# Substitutions in a nanobody against a nucleoid-associated protein

The target was a nucleoid-associated protein from the PVC group.

Target sequence: MANMLEQVKQAMQMRKEAKRLQAEVEKITFEYTNAGISCVARGDFSILSIKITPEALKEVAAGKPERFETMLHTVVNAALKGVRKQTQEAMSKLMKDSGMAGMFGGLG

Starting nanobody, numbered sequentially along the chain: QVQLVESGGGLVQAGGSLRLSCAVSGRTFGISNMGWFRQAPGKEREFVATILVRSGTTLYADSVKGRFTISRDTAKNMVFLQMNSLKIEDTALYYCAVGVGSDISRLLDADGYDYWGQGTQVTVSS

Folding the sequences together gives this model.
């Protein structure tokens, strides 16, 4: 029979490490701005902010939303792409610094 | 070199309001993000709010969202924190901070900020 206490201790340690990694990911942000549209993404791929200048909305106000919709789509995707790159770099550094490179199953 | 001086702290009753000010002086060219952090006794310094200089984008910690508002006066190189509906848990030493350059990848973390003020105390009583 496996040691129940040791299995519980190992599960608790993995949960603690997962919370630590989530906290590091939530510190990562990336901002992209173009054409009067700004987007900030976080390392967990949530969008923290979208800000739009009055200038960017002029064609929308005139009933022509197509360019704005294209630029919004582009800006959001660029912010997500940027944060993905920074999250990947941060996770690689954490694995390297911790010596966890050979233990990929727990860190991804 | 950039210098930061906070003001506006003090003692206030729960449910009340305070407005913190941060005067930014020195070589202010290249400032990209301006923010507020706080540190309560026995706790780590935590992010409160930030504003991006070029876009005007504002970000808030979940614990203060809807109650605190960050703003800036570009003509006077000042940043402000309007704190409404104050709670006892908001008691802390509040720091103004700025980041320079184009690397704004850690806006919610102290590592994203290069210059810091000495702090102003906010104490919320019941």
């Amino acid at each position: 029979m496996a040691n129940m206490l040791e299995q519980v201790k190992q599960a608790m340690q993995m949960r603690k490490e997962a919370k630590r990694l989530q906290a590091e990911v939530e510190k990562i942000t990336f901002e992209y701005t173009n054409a009067g549209i700004s987007c900030v993404a976080r390392g967990d791929f949530s969008i923290l902010s979208i800000k739009i200048t009055p200038e960017a909305l002029k064609e929308v106000a005139a009933g022509k939303p197509e360019r704005f919709e294209t630029m919004l789509h582009t800006v959001v995707n660029a912010a997500l792409k940027g944060v993905r790159k920074q999250t990947q770099e941060a996770m690689s550094k954490l694995m390297k610094d911790s010596g966890m490179a050979g233990m990929f199953g727990g860190l991804g | 070199q950039v210098q930061l001086v906070e003001s506006g702290g003090g003692l206030v009753q729960a449910g009340g309001s305070l407005r913190l000010s941060c005067a930014v002086s020195g070589r202010t060219f290249g400032i990209s993000n301006m923010g507020w952090f706080r540190q309560a006794p026995g706790k780590e310094r935590e992010f409160v709010a930030t504003i991006l200089v070029r876009s005007g984008t504002t970000l808030y910690a979940d614990s203060v969202k809807g109650r605190f508002t960050i703003s800036r006066d570009t003509a006077k190189n000042m940043v402000f924190l309007q704190m409404n509906s104050l709670k006892i848990e908001d008691t802390a030493l509040y720091y103004c901070a700025v980041g320079v350059g184009s690397d704004i990848s850690r806006l919610l973390d102290a590592d994203g900020y290069d210059y810091w003020g000495q702090g102003t105390q906010v104490t919320v009583s019941s």

All structures and binding outcomes here were predicted by computation, and none was measured.

## 1. S55->I/T58->E/L108->Q

The starting nanobody served as the first reference. Its S55 and T58, in CDR2, only grazed the target, while L108, in CDR3, rested against target T29.

This mutant was predicted to bind far less strongly than the reference. It had no reliable placement on the target, so contacts could not explain the loss.

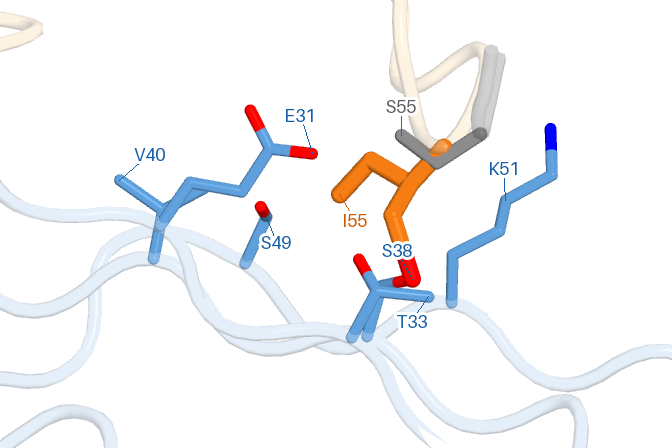
S55->I near target E31, T33 and S38, with the old side chain gray, the new one orange and target residues blue. Throughout, dashed lines are the polar contacts of just the one model drawn; the discussion ignores those that don't recur across predictions.

## 2. G56->Y/S105->A/L107->F

Binder G56 brushed target K51, while binder S105 and L107 made backbone hydrogen bonds with target T29.

The computed consequence was severely impaired binding. No dependable complex emerged, and the cause remained unclear.

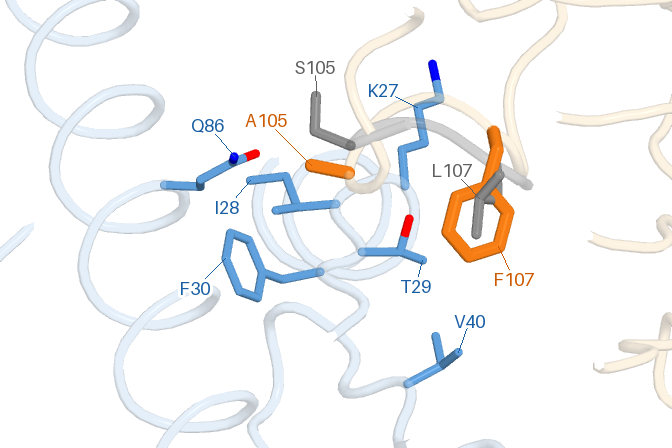
S105->A/L107->F overlaid on the reference pose, near target T29, F30 and V40.

## 3. D103->S

Binder D103, in CDR3, had no lasting contact with the target.

Grafting in serine improved the predicted grip, and this mutant became the reference. S103 made no steady contact either. Removing the charge may have changed the loop's preferred shape.

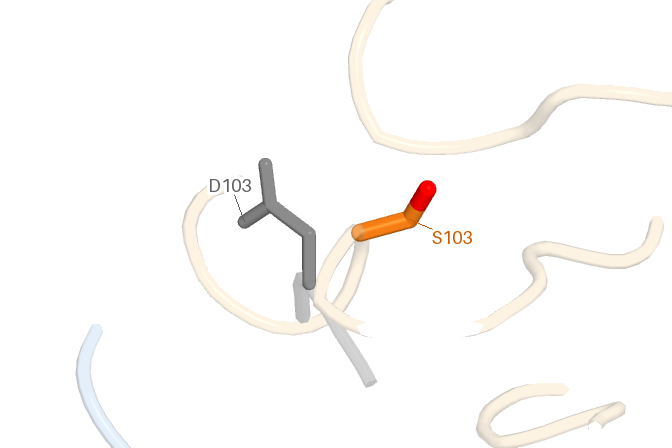
D103->S, with no target residue close enough to draw.

## 4. L52->R/I104->G/S105->L

Binder L52 lay against target E31. In the current reference, I104 only skimmed target T29 and E31, and S105 skimmed target T29 and Q86.

When these substitutions were modeled, the complex was stabilized, and all were carried forward. R52 added a salt bridge to target E31, G104 made a backbone hydrogen bond to target T29, and L105 packed against target F30 and Q86. Binder S55 and T57 also gained hydrogen bonds to E31, and binder S103 met F30. Charge pairing, backbone flexibility and hydrophobic packing could each have helped.

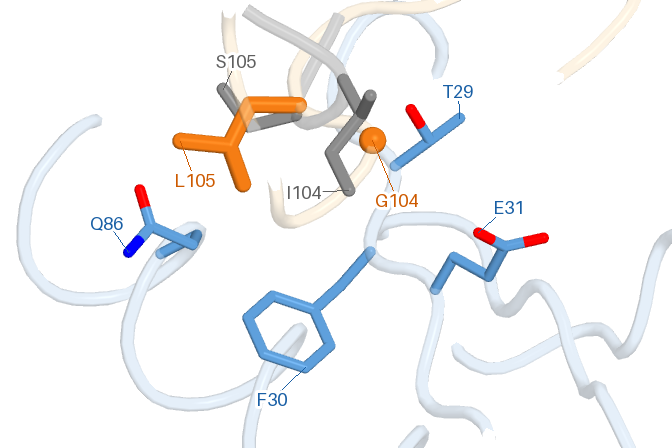
S105->L/I104->G beside target T29, F30, E31 and Q86.

## 5. G56->H

Binder G56 made only glancing contact with target K51.

The histidine mutant was predicted to bind about as strongly as the reference and was not kept. H56 scarcely reached K51 either, suggesting that the ring added little.

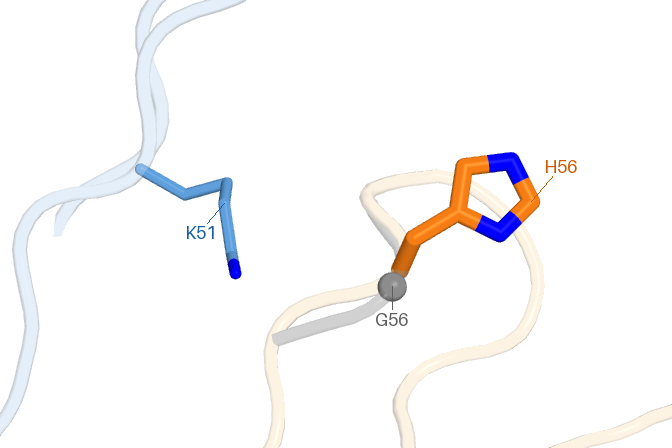
G56->H beside target K51.

## 6. T57->Q/R106->D/L108->I

Binder T57 hydrogen-bonded to target E31, R106 formed a salt bridge with target E24, and both R106 and L108 contacted target T29.

What followed was a large predicted impairment, with no credible binding arrangement. Aspartate at 106 might have repelled E24, although that substitution was not tested alone.

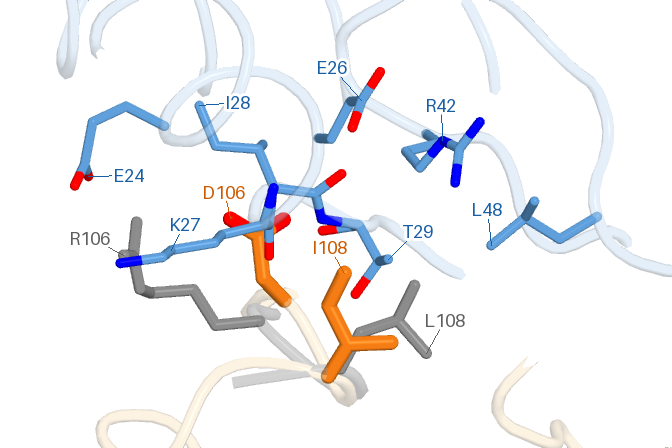
R106->D/L108->I overlaid on the reference pose, near target E24, K27 and T29.

## 7. S55->V/T57->I/D109->Y

Binder S55 and T57 hydrogen-bonded to target E31, and binder D109 leaned on target K27.

Introducing these substitutions greatly loosened the modeled grip, leaving the nanobody's position uncertain. Removing both hydroxyls near E31 together with the acid near K27 may have cost too much polar contact.

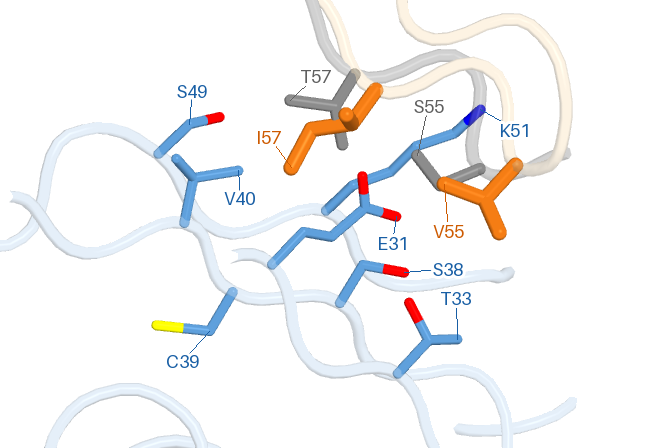
T57->I/S55->V near target E31, S38, V40 and S49.

## 8. G56->A

Binder G56 still sat just within reach of target K51.

When alanine was modeled, the complex was essentially unaffected, and the reference stayed. A56 also only grazed K51, consistent with a tolerant position at the interface's rim.

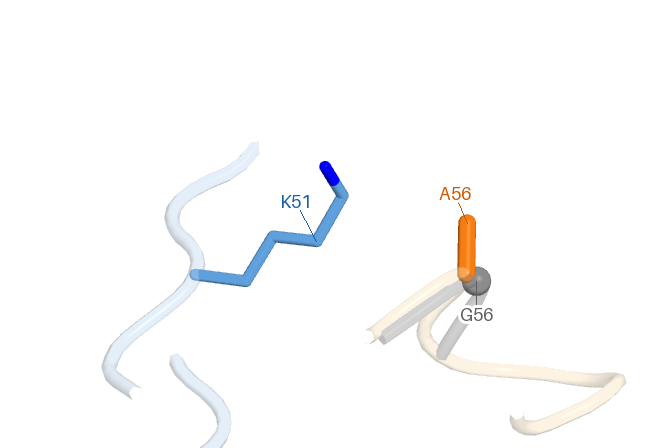
G56->A beside target K51.

## 9. G56->H/T57->I/G101->P

Binder G56 brushed target K51, T57 hydrogen-bonded to target E31, and G101 had no steady partner on the target.

This mutant was predicted to bind more strongly and became the reference. I57 traded the hydrogen bond for packing against target S38, C39, V40, S49 and K51, while H56 and P101 gained no contacts. Covering this strand surface with a nonpolar side chain probably helped, though proline might also have stiffened CDR3. Mutant 7 had also carried I57, so isoleucine did not guarantee a gain.

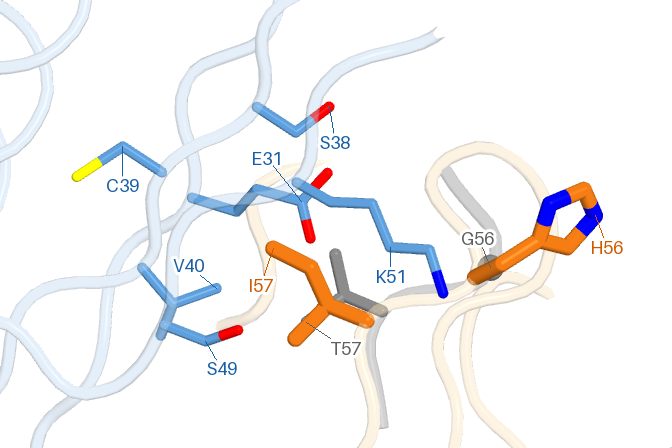
T57->I/G56->H near target E31, S38, C39, V40, S49 and K51.

## 10. L59->I/G104->M/R106->Y

Binder L59 rested on target L48, G104 and R106 made backbone hydrogen bonds to target T29, and R106 paired with target E24.

The changes brought a steep fall in predicted binding. I59 additionally reached target V40, M104 kept its bond, and Y106 lay against target K27 and I28. These contacts apparently could not offset losing the E24 salt bridge and binder S103's hold on target F30 and E31.

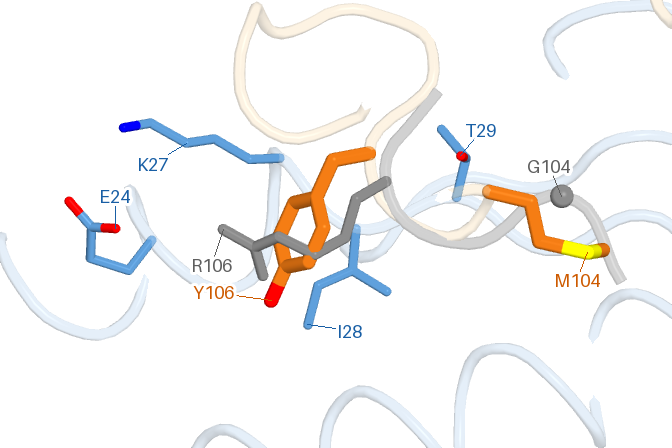
R106->Y/G104->M near target E24, K27, I28 and T29.

## 11. S55->R

Binder S55 offered a hydrogen bond to target E31.

Grafting arginine here sharply weakened the predicted grip. R55 formed a salt bridge with E31 and a hydrogen bond with target T33, but binder R52, I57 and S103 lost packing against target E31, S49 and F30, respectively. The long side chain probably won its contacts by displacing its neighbors.

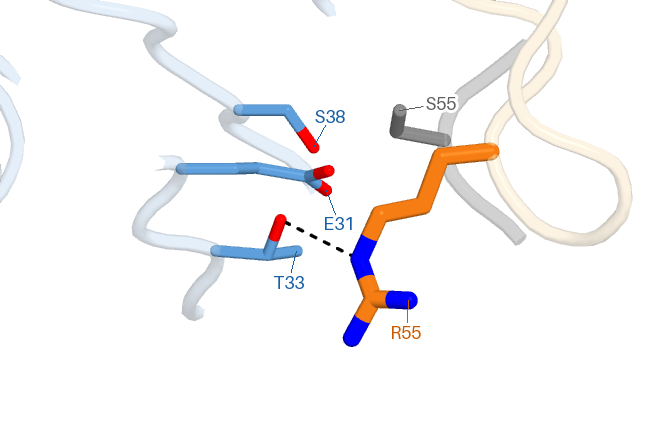
S55->R near target E31, T33 and S38.

## 12. R52->S/I57->T/G104->H

Binder R52 paired with target E31, I57 covered the patch around target V40, and G104 bonded to target T29.

The modeled complex was strongly destabilized. S52 offered E31 only a hydrogen bond, and T57 hardly reached the patch. H104 kept its bond, but binder S103 let go of target F30 and E31. Any of these losses could have contributed.

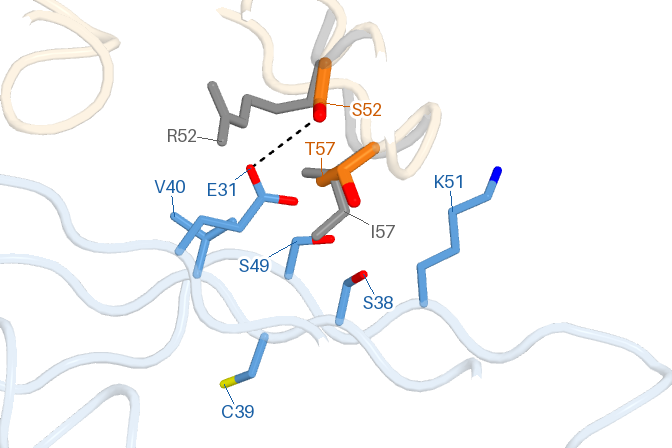
I57->T/R52->S near target E31, S38, V40 and S49.

## 13. G104->N/L107->F/L108->Q

Binder G104, L107 and L108 all engaged target T29, through backbone hydrogen bonds or packing.

This mutant seemed, by prediction, to bind far more weakly. F107 spread onto target F30, E31 and V40, but N104 and Q108 barely met T29. As in mutants 10 and 12, replacing G104 coincided with binder S103 losing its contacts, hinting that glycine permitted the loop's close fit.

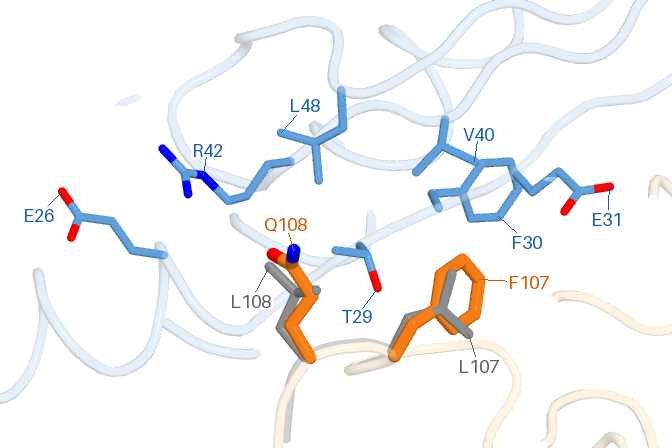
L107->F/L108->Q near target T29, F30, V40, R42 and L48.

## 14. R52->H/S55->L/G104->S

Binder R52 and S55 held target E31, while G104 bonded to target T29.

The computed result was a major impairment, without a trustworthy placement. Mostly neutral histidine and nonpolar leucine were plausibly poor partners for the E31 carboxylate.

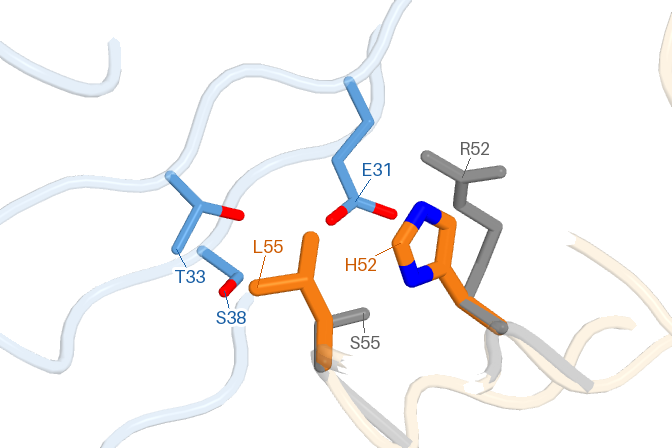
S55->L/R52->H overlaid on the reference pose, near target E31, T33 and S38.

## 15. S103->F/R106->D/D109->W

Binder S103 touched target F30 and paired backbones with target E31. Binder R106 and D109 formed salt bridges with target E24 and K27, respectively.

Placing these substitutions on the reference greatly loosened its expected grip. No reliable complex was found, perhaps because both salt bridges were removed while bulky rings crowded CDR3.

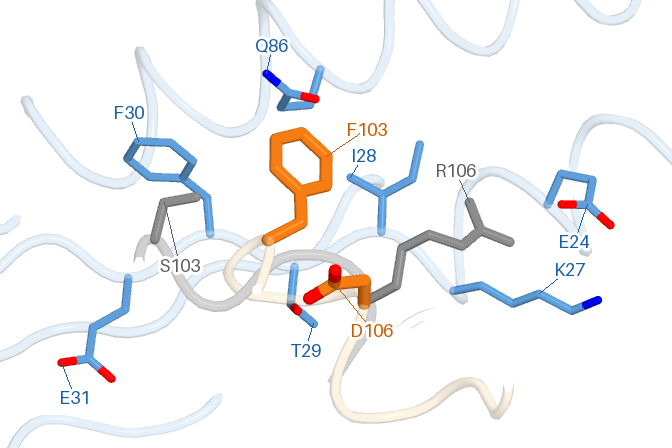
S103->F/R106->D overlaid on the reference pose, near target E24, K27, F30 and E31.

## 16. R52->H/S55->Q/L59->K

Binder R52 and S55 engaged target E31, and L59 lay against target L48.

When modeled, the complex was heavily destabilized and had no well-defined geometry. Weaker pairing with E31 and a charge beside nonpolar L48 were both possible causes.

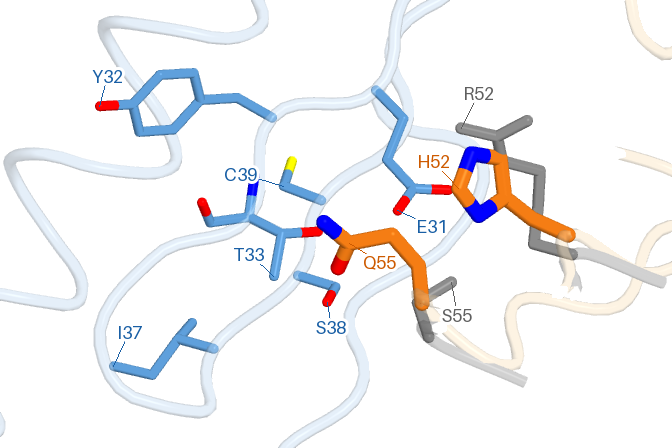
S55->Q/R52->H overlaid on the reference pose, near target E31, T33 and S38.

## 17. S55->T/T58->E/D109->S

Binder S55 bonded to target E31, T58 grazed target S49, and D109 paired with target K27.

This mutant was predicted to bind less strongly. T55 kept the hydrogen bond and met target S38, while E58 made no steady contact. S109 touched K27 without a salt bridge, and binder I57 lost its packing on S49. Either loss might have mattered.

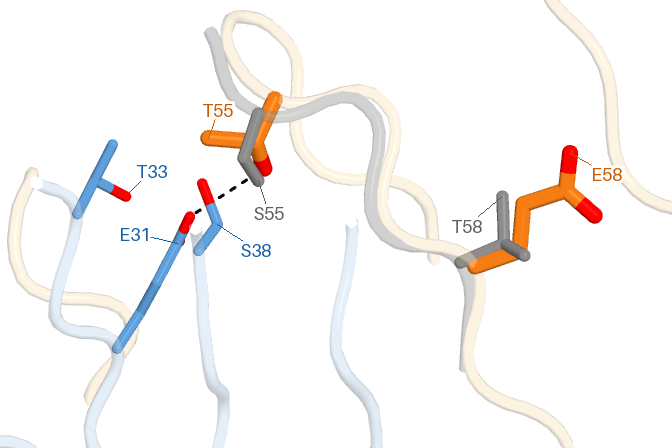
S55->T/T58->E near target E31, T33 and S38.

## 18. R52->D/L105->H/L107->Q

Binder R52 paired with target E31, L105 covered target F30 and Q86, and L107 rested on target T29.

A severe drop in predicted binding followed, with no convincing placement. Aspartate may have repelled E31, and the polar replacements for leucine may have packed poorly.

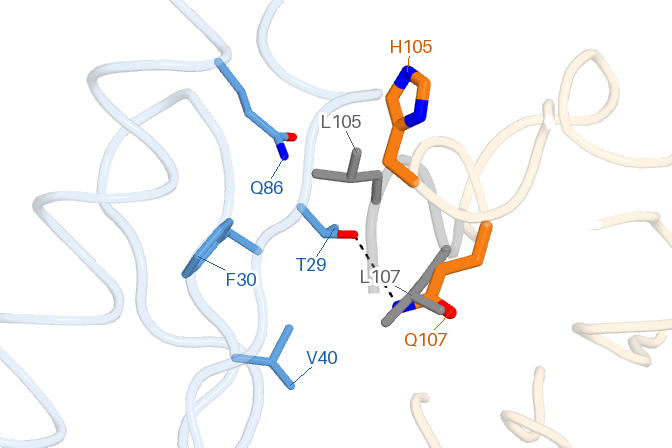
L105->H/L107->Q near target T29, F30, V40 and Q86.

## 19. S55->T

Binder S55, hydrogen-bonded to target E31, was changed to threonine alone.

This graft loosened the predicted grip. As in mutant 17, T55 kept the bond and touched target S38, while binder I57 lost its packing against target S49. Even one extra methyl group apparently disturbed the neighboring fit.

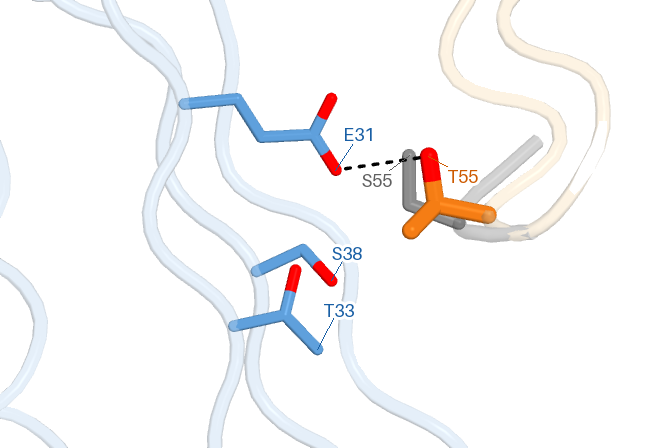
S55->T near target E31, T33 and S38.

## The resulting design and what the target favored

Mutant 9 was the best overall. It carried L52->R/G56->H/T57->I/G101->P/D103->S/I104->G/S105->L and was predicted to bind far better than the start, with moderate confidence in its modeled interface.

Final sequence: QVQLVESGGGLVQAGGSLRLSCAVSGRTFGISNMGWFRQAPGKEREFVATIRVRSHITLYADSVKGRFTISRDTAKNMVFLQMNSLKIEDTALYYCAVGVPSSGLRLLDADGYDYWGQGTQVTVSS

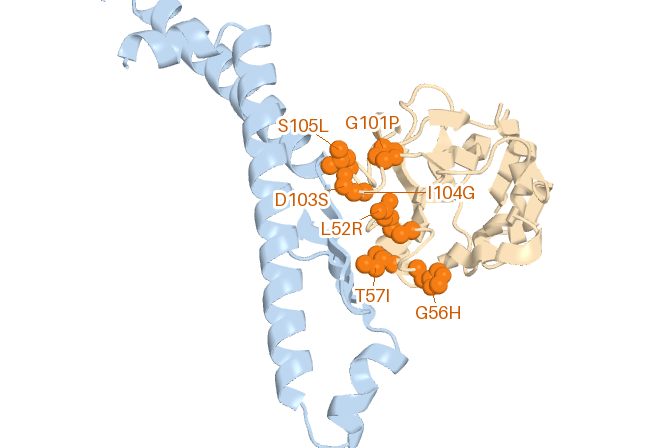
The final complex, with the target pale blue, the binder pale orange and side chains differing from the start as orange spheres.

In CDR2, the predictions favored arginine at 52 and a small serine at 55 as partners for target E31. Beside them, they favored aliphatic side chains, with I57 over the patch around target V40 and L59 against target L48. Position 56 tolerated glycine, alanine or histidine.

In CDR3, they favored small S103 and G104 with backbone bonding along target T29 to E31, and leucines at 105, 107 and 108 against target F30 and T29. Binder R106 and D109 complemented the charges of target E24 and K27. Most of these preferences were inferred from combined substitutions, so they remained tentative.

The predictions argued against enlarging binder positions 55 or 104, removing or reversing the paired charges, and gaining a local contact at the expense of neighboring ones.